Side-chain substitutions in a nanobody modelled against TonB

The surface covered by the nanobody combined one face of a helix with neighbouring strands and loops, and presented hydrophobic side chains, exposed backbone and several charged groups. It belonged to the energy transducer TonB from an unclassified Rhodoferax, and the sequence used may represent a single domain of that protein.

Target sequence: MSAKGTTLPSSQADYLSNPPPPYPPLSLRLNEQGKVVVRVLIGKDGLALDGNIAQSSGFDRLDRAALKAVMAWRYVPGTVDGQARDMWFDVPVHFKPPR

Starting nanobody sequence: QVQLQESGGGLVQPGGSLRLSCAASGFTVNDYNMRWYRQAPGEEREFVAFILRGVDITNYADSVKGRFTISRDNGKNTLYLQMNSLKPEDTAVYFCVAILAPGNASWGQGTQVTVSS

Folding the sequences together gives this model.
Amino acid sequence: MSAKGTTLPSSQADYLSNPPPPYPPLSLRLNEQGKVVVRVLIGKDGLALDGNIAQSSGFDRLDRAALKAVMAWRYVPGTVDGQARDMWFDVPVHFKPPR
Amino acid sequence: QVQLQESGGGLVQPGGSLRLSCAASGFTVNDYNMRWYRQAPGEEREFVAFILRGVDITNYADSVKGRFTISRDNGKNTLYLQMNSLKPEDTAVYFCVAILAPGNASWGQGTQVTVSS
Repeated sequence: MSAKGTTLPSSQADYLSNPPPPYPPLSLRLNEQGKVVVRVLIGKDGLALDGNIAQSSGFDRLDRAALKAVMAWRYVPGTVDGQARDMWFDVPVHFKPPR
Repeated sequence: QVQLQESGGGLVQPGGSLRLSCAASGFTVNDYNMRWYRQAPGEEREFVAFILRGVDITNYADSVKGRFTISRDNGKNTLYLQMNSLKPEDTAVYFCVAILAPGNASWGQGTQVTVSS
């Protein structure tokens, strides 16, 4: 008898040191802001293997910045029954101008 | 059938440059996430660089950032790695890799780069 246990990937463990995407300077000047959702394939080794924009901010510059950052991050891989597996994961990225 | 063939390795002085090529057959390089890995003797394979499918979004290992550039030429169906400011620690076999599907990657045979001091 086996119990099925699935754990999702994570980008947020402190030891990963995943910097947020830099706010593109031209986007700040143009008052571009919003949320990007990046759909990323997290490999068993914690590296991003593939990715695409699942939800656009409406601004290509912000979307590309988010995709580039998320693809460069390190991850805790997802597991199925305690074994690491390649797994898709959605990563939200918010661009809010500073006050 | 998918095949990757690296070329362009060799012996180079520290500070020198090399350009590696990876000719692909059986698929279109622009349709896949393409990567370079390297392996020094007695070490594990190490990620070097990637370029995403369909777009010119790239990333690099910290150890090569600013010195190496990954690119592709869709007309020649070829992936490149431009290596500048080479150091002895860059000595390794370099592998071209295509990410075909979750858990499924195609690897080339590798090309040796030796940076002699």

Residues were numbered sequentially along each chain, without an antibody numbering scheme. All structures were computed, and every statement about binding was a prediction drawn from a modelled interface, not a measurement. Each step altered the baseline, meaning the best design so far, and was compared with it.

The first step changed binder Asn33 to Tyr and Leu52 to Glu, and predicted affinity decreased sharply. Asn33, in CDR1, had hydrogen-bonded to the backbone of target Leu49, while Leu52, in CDR2, had rested against Leu67 and Met71 of the target helix. The variant could not be placed reliably, so its contacts were unknown. Either added bulk or a charge on a hydrophobic patch could have been responsible.

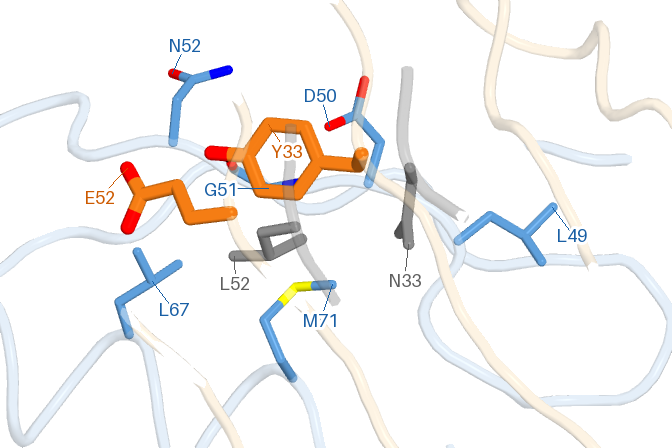
Binder Asn33 to Tyr and Leu52 to Glu near target Leu49, Leu67 and Met71, with old side chains in gray, new ones in orange and target residues in blue. The close-ups each come from a single predicted structure, whose polar contacts are dashed; only those that persist from model to model count as bonds in the text.

Changing Asn59 to Trp in CDR2 gave a design that scored below the baseline. The asparagine had lain against target Ala72, and no dependable arrangement emerged with tryptophan. The large indole may have been hard to fit so close to the helix.

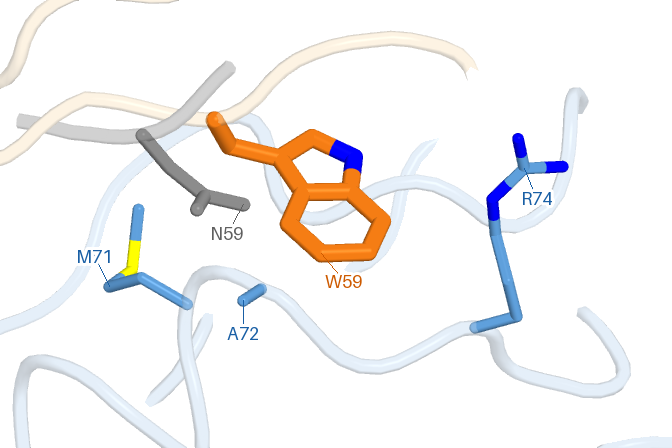
Binder Asn59 to Trp near target Met71, Ala72 and Arg74.

With Arg53 to Lys in CDR2 and Pro102 to Ile in CDR3, predicted affinity was essentially unchanged. Lysine preserved the salt bridge to target Asp50, and isoleucine touched target Leu41 as proline had, so each retained the relevant chemistry. Binder Asn59 gained a hydrogen bond to the backbone of target Met71, while binder Ile99 lost contact with target Leu49. Neither substitution was kept.

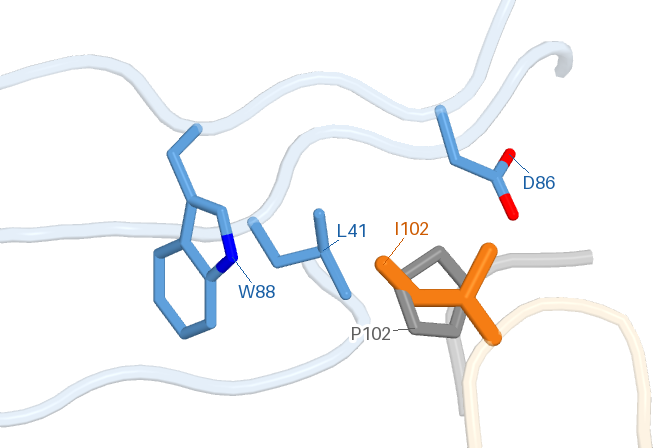
Binder Pro102 to Ile near target Leu41, Asp86 and Trp88.

The next variant, Arg35 to Gly with Arg53 to His, underperformed badly in silico. Arg35, in CDR1, had hydrogen-bonded to the backbone of target Ala48 and lain against Leu49. Glycine offered no side chain for either role, and histidine, short and mostly neutral, was probably a poor partner for target Asp50. The modelled binding mode was uncertain.

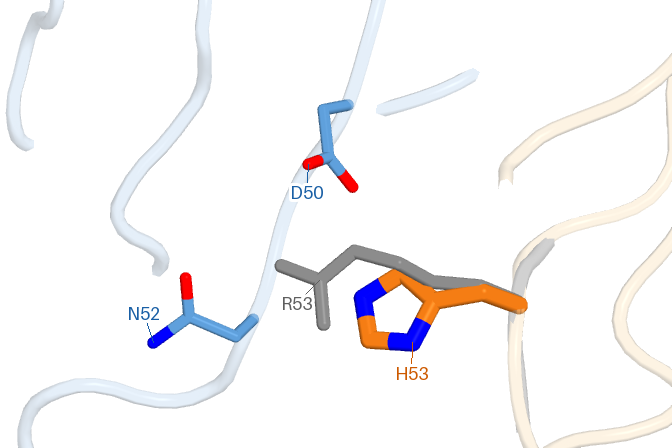
Binder Arg53 to His near target Asp50 and Asn52, with the variant overlaid on the baseline pose.

Arg35 to Lys, Phe50 to Tyr, Ile99 to Val and Gly103 to Lys together scored far below the baseline. Besides the Arg35 contacts, these substitutions put at risk the packing of binder Phe50 on target Met71, that of binder Ile99 on target Leu49, and a backbone hydrogen bond from binder Gly103 to target Asp86. Three were conservative, but without a trustworthy complex the loss could not be apportioned.

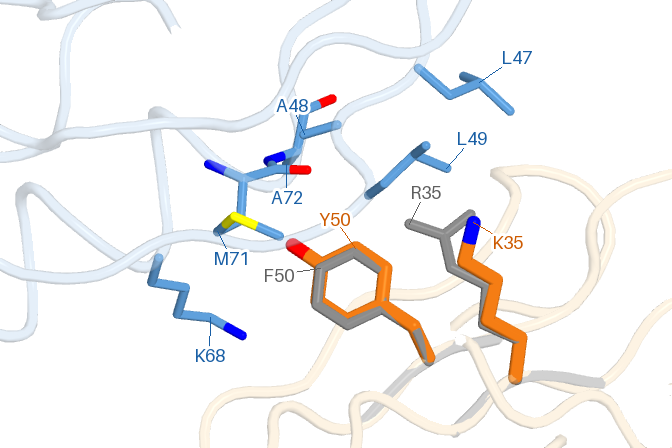
Binder Arg35 to Lys and Phe50 to Tyr near target Ala48, Leu49 and Met71, overlaid on the baseline pose.

When Leu52 to Asp was tried alone, predicted affinity fell steeply. The variant had no well-defined position on the target. A carboxylate against target Leu67 and Met71 would give up water without gaining a polar partner, which suggested that this site needed a hydrophobic side chain.

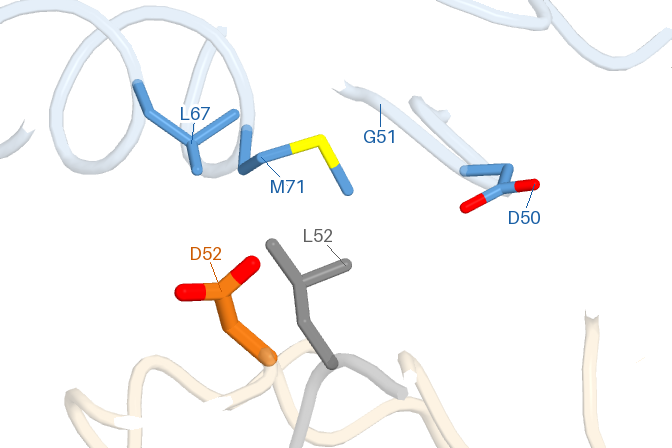
Binder Leu52 to Asp near target Asp50, Gly51, Leu67 and Met71.

A design carrying Asn33 to Pro, Arg35 to Leu, Leu52 to Glu and Thr58 to Leu also scored far below the baseline. It removed two side chains that bonded to the target backbone and again put an acid at position 52. Binder Thr58 had bonded to target Lys68 through its own backbone, which leucine could in principle also do. No reliable model was available to separate these effects.

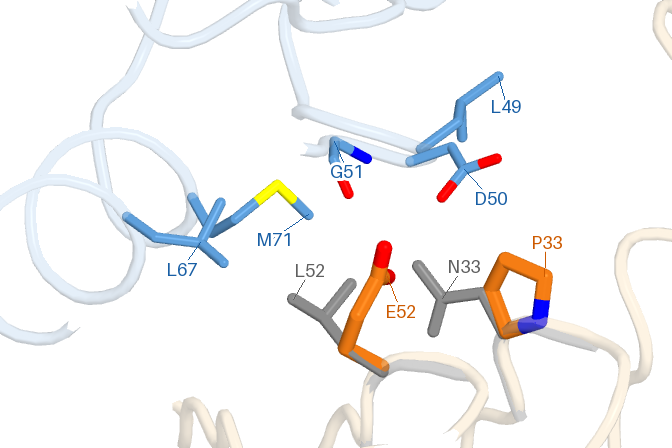
Binder Leu52 to Glu and Asn33 to Pro near target Leu49, Leu67 and Met71, overlaid on the baseline pose.

Pairing Phe50 to Ile with Asn59 to His caused a large decrease in predicted affinity. Both original residues had faced the target helix, at Met71 and Ala72 respectively. Although the new contacts could not be established, a branched side chain may have covered the methionine less well than a flat ring, or histidine may have crowded the alanine.

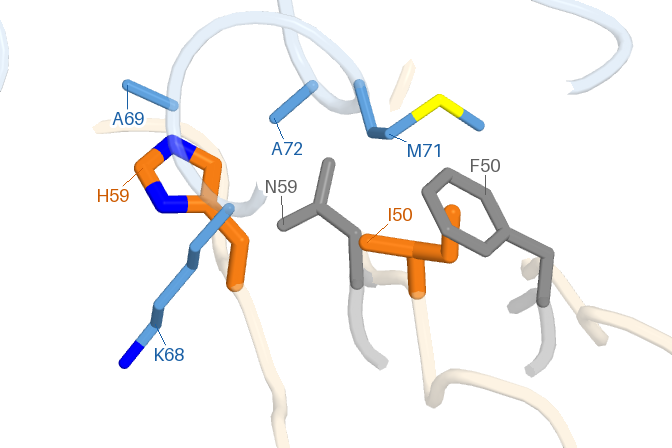
Binder Asn59 to His and Phe50 to Ile near target Lys68, Met71 and Ala72.

Arg53 to Glu with Asn59 to Ile underperformed the baseline by a wide margin in silico. The variant's placement was doubtful, but the charge reversal would be expected to turn attraction to target Asp50 into repulsion. Isoleucine beside target Ala72 may have added to the loss.

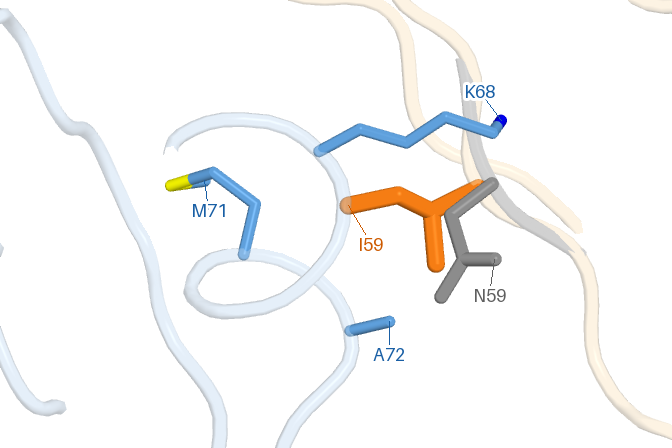
Binder Asn59 to Ile near target Lys68, Met71 and Ala72, overlaid on the baseline pose.

Arg35 to Gly, now on its own, scored far below the baseline. No convincing complex formed in the model. Deleting the side chain that reached target Ala48 and Leu49 was therefore enough for a large predicted loss, even with binder Arg53 intact.

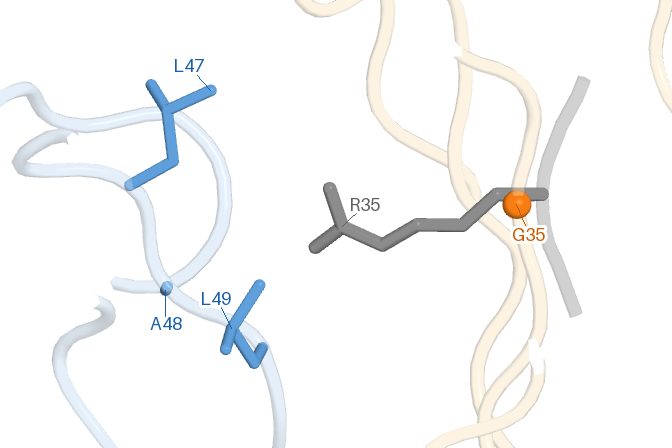
Binder Arg35 to Gly near target Leu47, Ala48 and Leu49.

The single substitution Arg35 to Leu likewise lowered predicted affinity greatly. The binding mode was again unresolved. Leucine might have packed against target Leu49 but could not donate a side-chain hydrogen bond to Ala48, implying that hydrophobic bulk alone was insufficient.

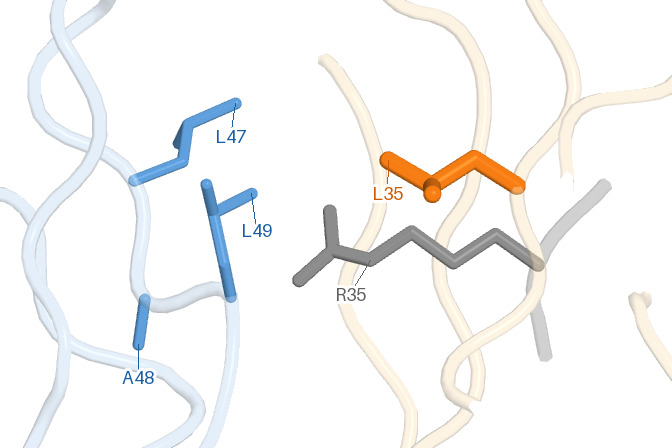
Binder Arg35 to Leu near target Leu47, Ala48 and Leu49.

Combining Arg35 to Asn with Ile99 to Val left the design far below the baseline in score. Both substitutions shortened side chains that had met target Leu49. Asparagine could donate hydrogen bonds but probably lacked the reach of arginine, although the uncertain structure left this unconfirmed.

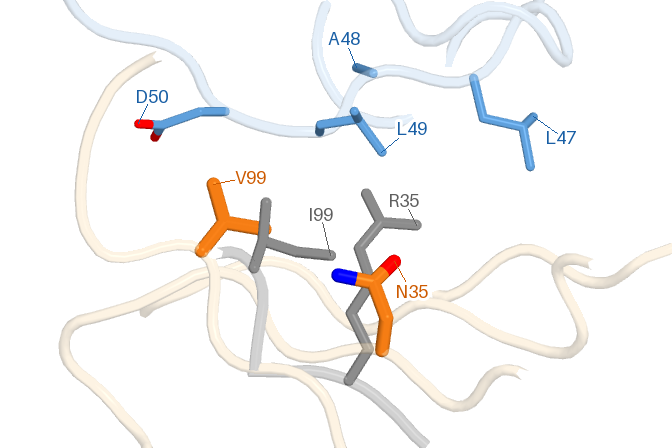
Binder Arg35 to Asn and Ile99 to Val near target Ala48 and Leu49.

Predicted affinity dropped heavily with Asn33 to Asp and Arg35 to Lys. This variant also lacked a credible placement. Aspartate would bring a negative charge near target Asp50, while lysine kept the positive charge of arginine without its planar array of hydrogen-bond donors. Either could have mattered.

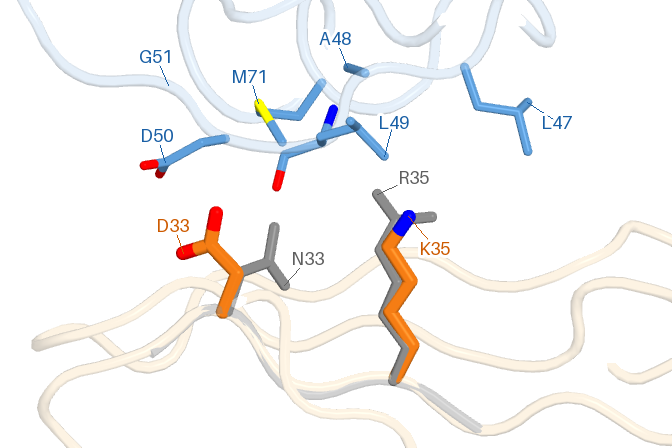
Binder Arg35 to Lys and Asn33 to Asp near target Ala48, Leu49 and Asp50, overlaid on the baseline pose.

Tyr32 to Arg, Arg53 to Lys, Val55 to Leu and Ala101 to Gly together outperformed the baseline in silico. Position 32 made no persistent contact before or after, and Lys53 maintained the salt bridge to target Asp50. Where their predecessors had made no lasting contact, Leu55 grazed target Arg64 and Leu67, and Gly101 brushed target Leu41 and Asp86. Binder Asn33 also came to rest against target Asp50. These small additions may have improved the fit, but none could be credited individually. All four substitutions entered the baseline.

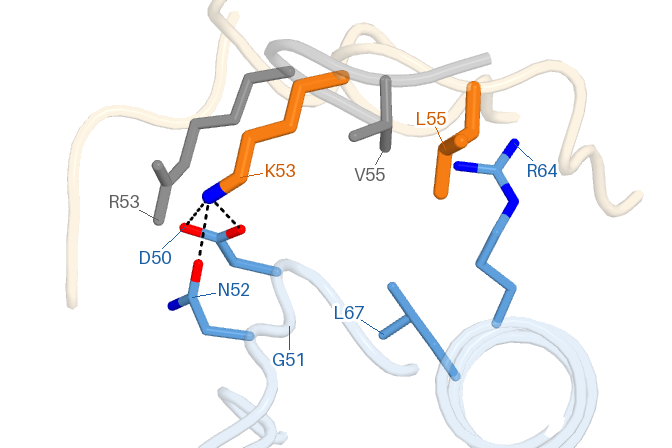
Binder Arg53 to Lys and Val55 to Leu near target Asp50, Arg64 and Leu67.

On this new baseline, Asn33 to Ile decreased predicted affinity and was discarded. Asparagine had touched and hydrogen-bonded to both target Leu49 and Asp50, whereas isoleucine merely packed against Asp50. The framework contact between binder Phe47 and target Leu47 also disappeared. A nonpolar side chain seemed ill suited to a site beside a carboxylate.

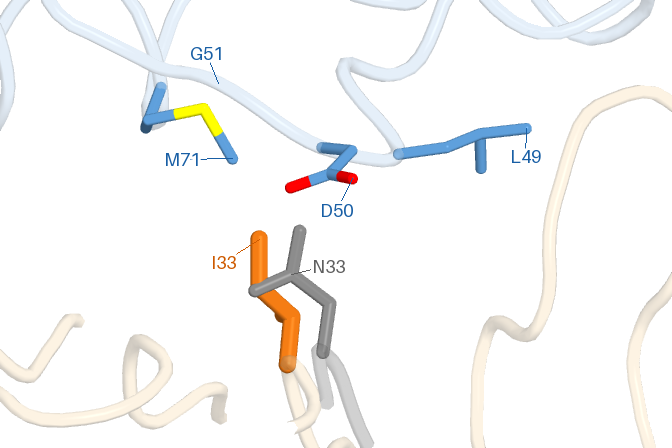
Binder Asn33 to Ile near target Leu49, Asp50 and Gly51.

Asn104 to Arg with Ala105 to Ser, both in CDR3, scored above the baseline, and the pair was retained. Neither position touched the target consistently before or after, so the contacts did not explain the gain.

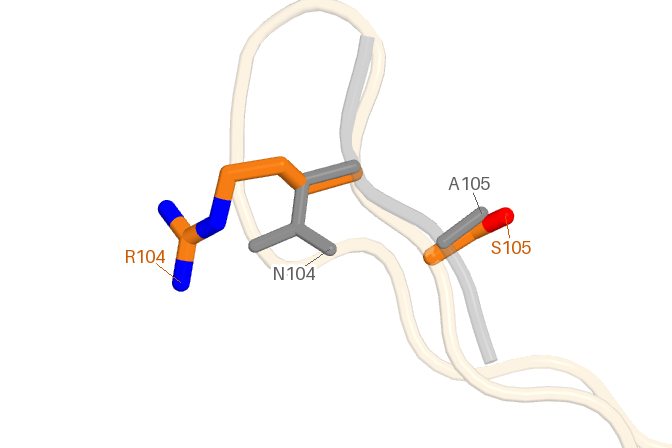
Binder Asn104 to Arg and Ala105 to Ser, with no target residue close enough to be drawn.

Changing Asn33 to Ser increased predicted affinity and was carried forward. Serine gave up the hydrogen bond to the backbone of target Leu49, but bonded to Asp50 while still packing against it. Binder Leu52 gained contact with target Gly51 and binder Thr58 regained its backbone bond to target Lys68, while binder Lys53 lost a hydrogen bond to target Asn52. Since isoleucine had also lost the Leu49 bond and fared worse, a small hydroxyl able to satisfy Asp50 was the likely advantage.

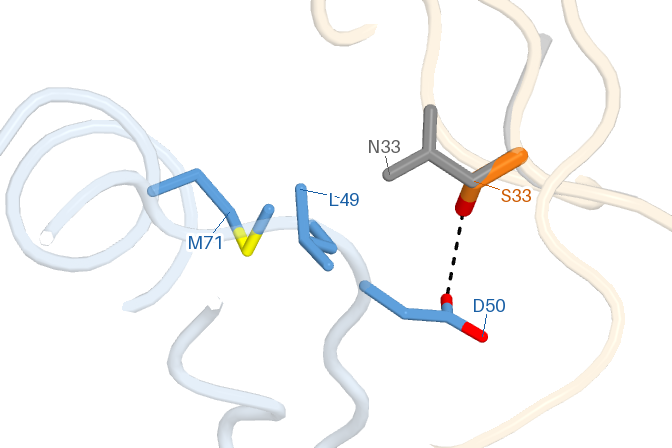
Binder Asn33 to Ser near target Leu49, Asp50 and Met71.

This design was the best overall and scored far above the starting nanobody, although its modelled interface was only moderately confident. It carried Tyr32 to Arg, Asn33 to Ser, Arg53 to Lys, Val55 to Leu, Ala101 to Gly, Asn104 to Arg and Ala105 to Ser. Its unchanged Asp56 also formed a salt bridge with target Arg64.

Final nanobody sequence: QVQLQESGGGLVQPGGSLRLSCAASGFTVNDRSMRWYRQAPGEEREFVAFILKGLDITNYADSVKGRFTISRDNGKNTLYLQMNSLKPEDTAVYFCVAILGPGRSSWGQGTQVTVSS

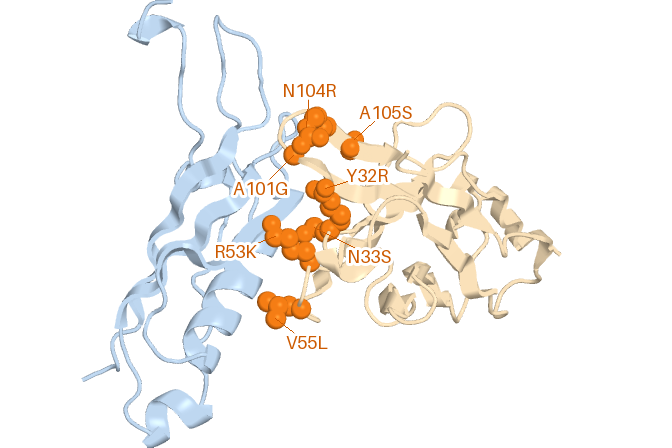
The final complex, with the target in pale blue, the binder in pale orange and side chains that differ from the start as orange spheres.

Taken together, the predictions favored arginine at binder position 35 to reach target Ala48 and Leu49, and a hydrophobic residue at 52 against target Leu67 and Met71. Around target Asp50, they favored a small polar serine at binder position 33 and lysine or arginine at 53. The best model also retained binder Phe50, Ile57 and Asn59 along the helix, Ile99 on target Leu49, Pro102 on target Leu41, and backbone bonds from binder Thr58 and Gly103, though most of these were never varied alone. The predictions disfavored replacing Arg35, an acid at 52, isoleucine at 33 and tryptophan at 59. Acids facing target Asp50 also appeared best avoided, on the weaker evidence of combined substitutions.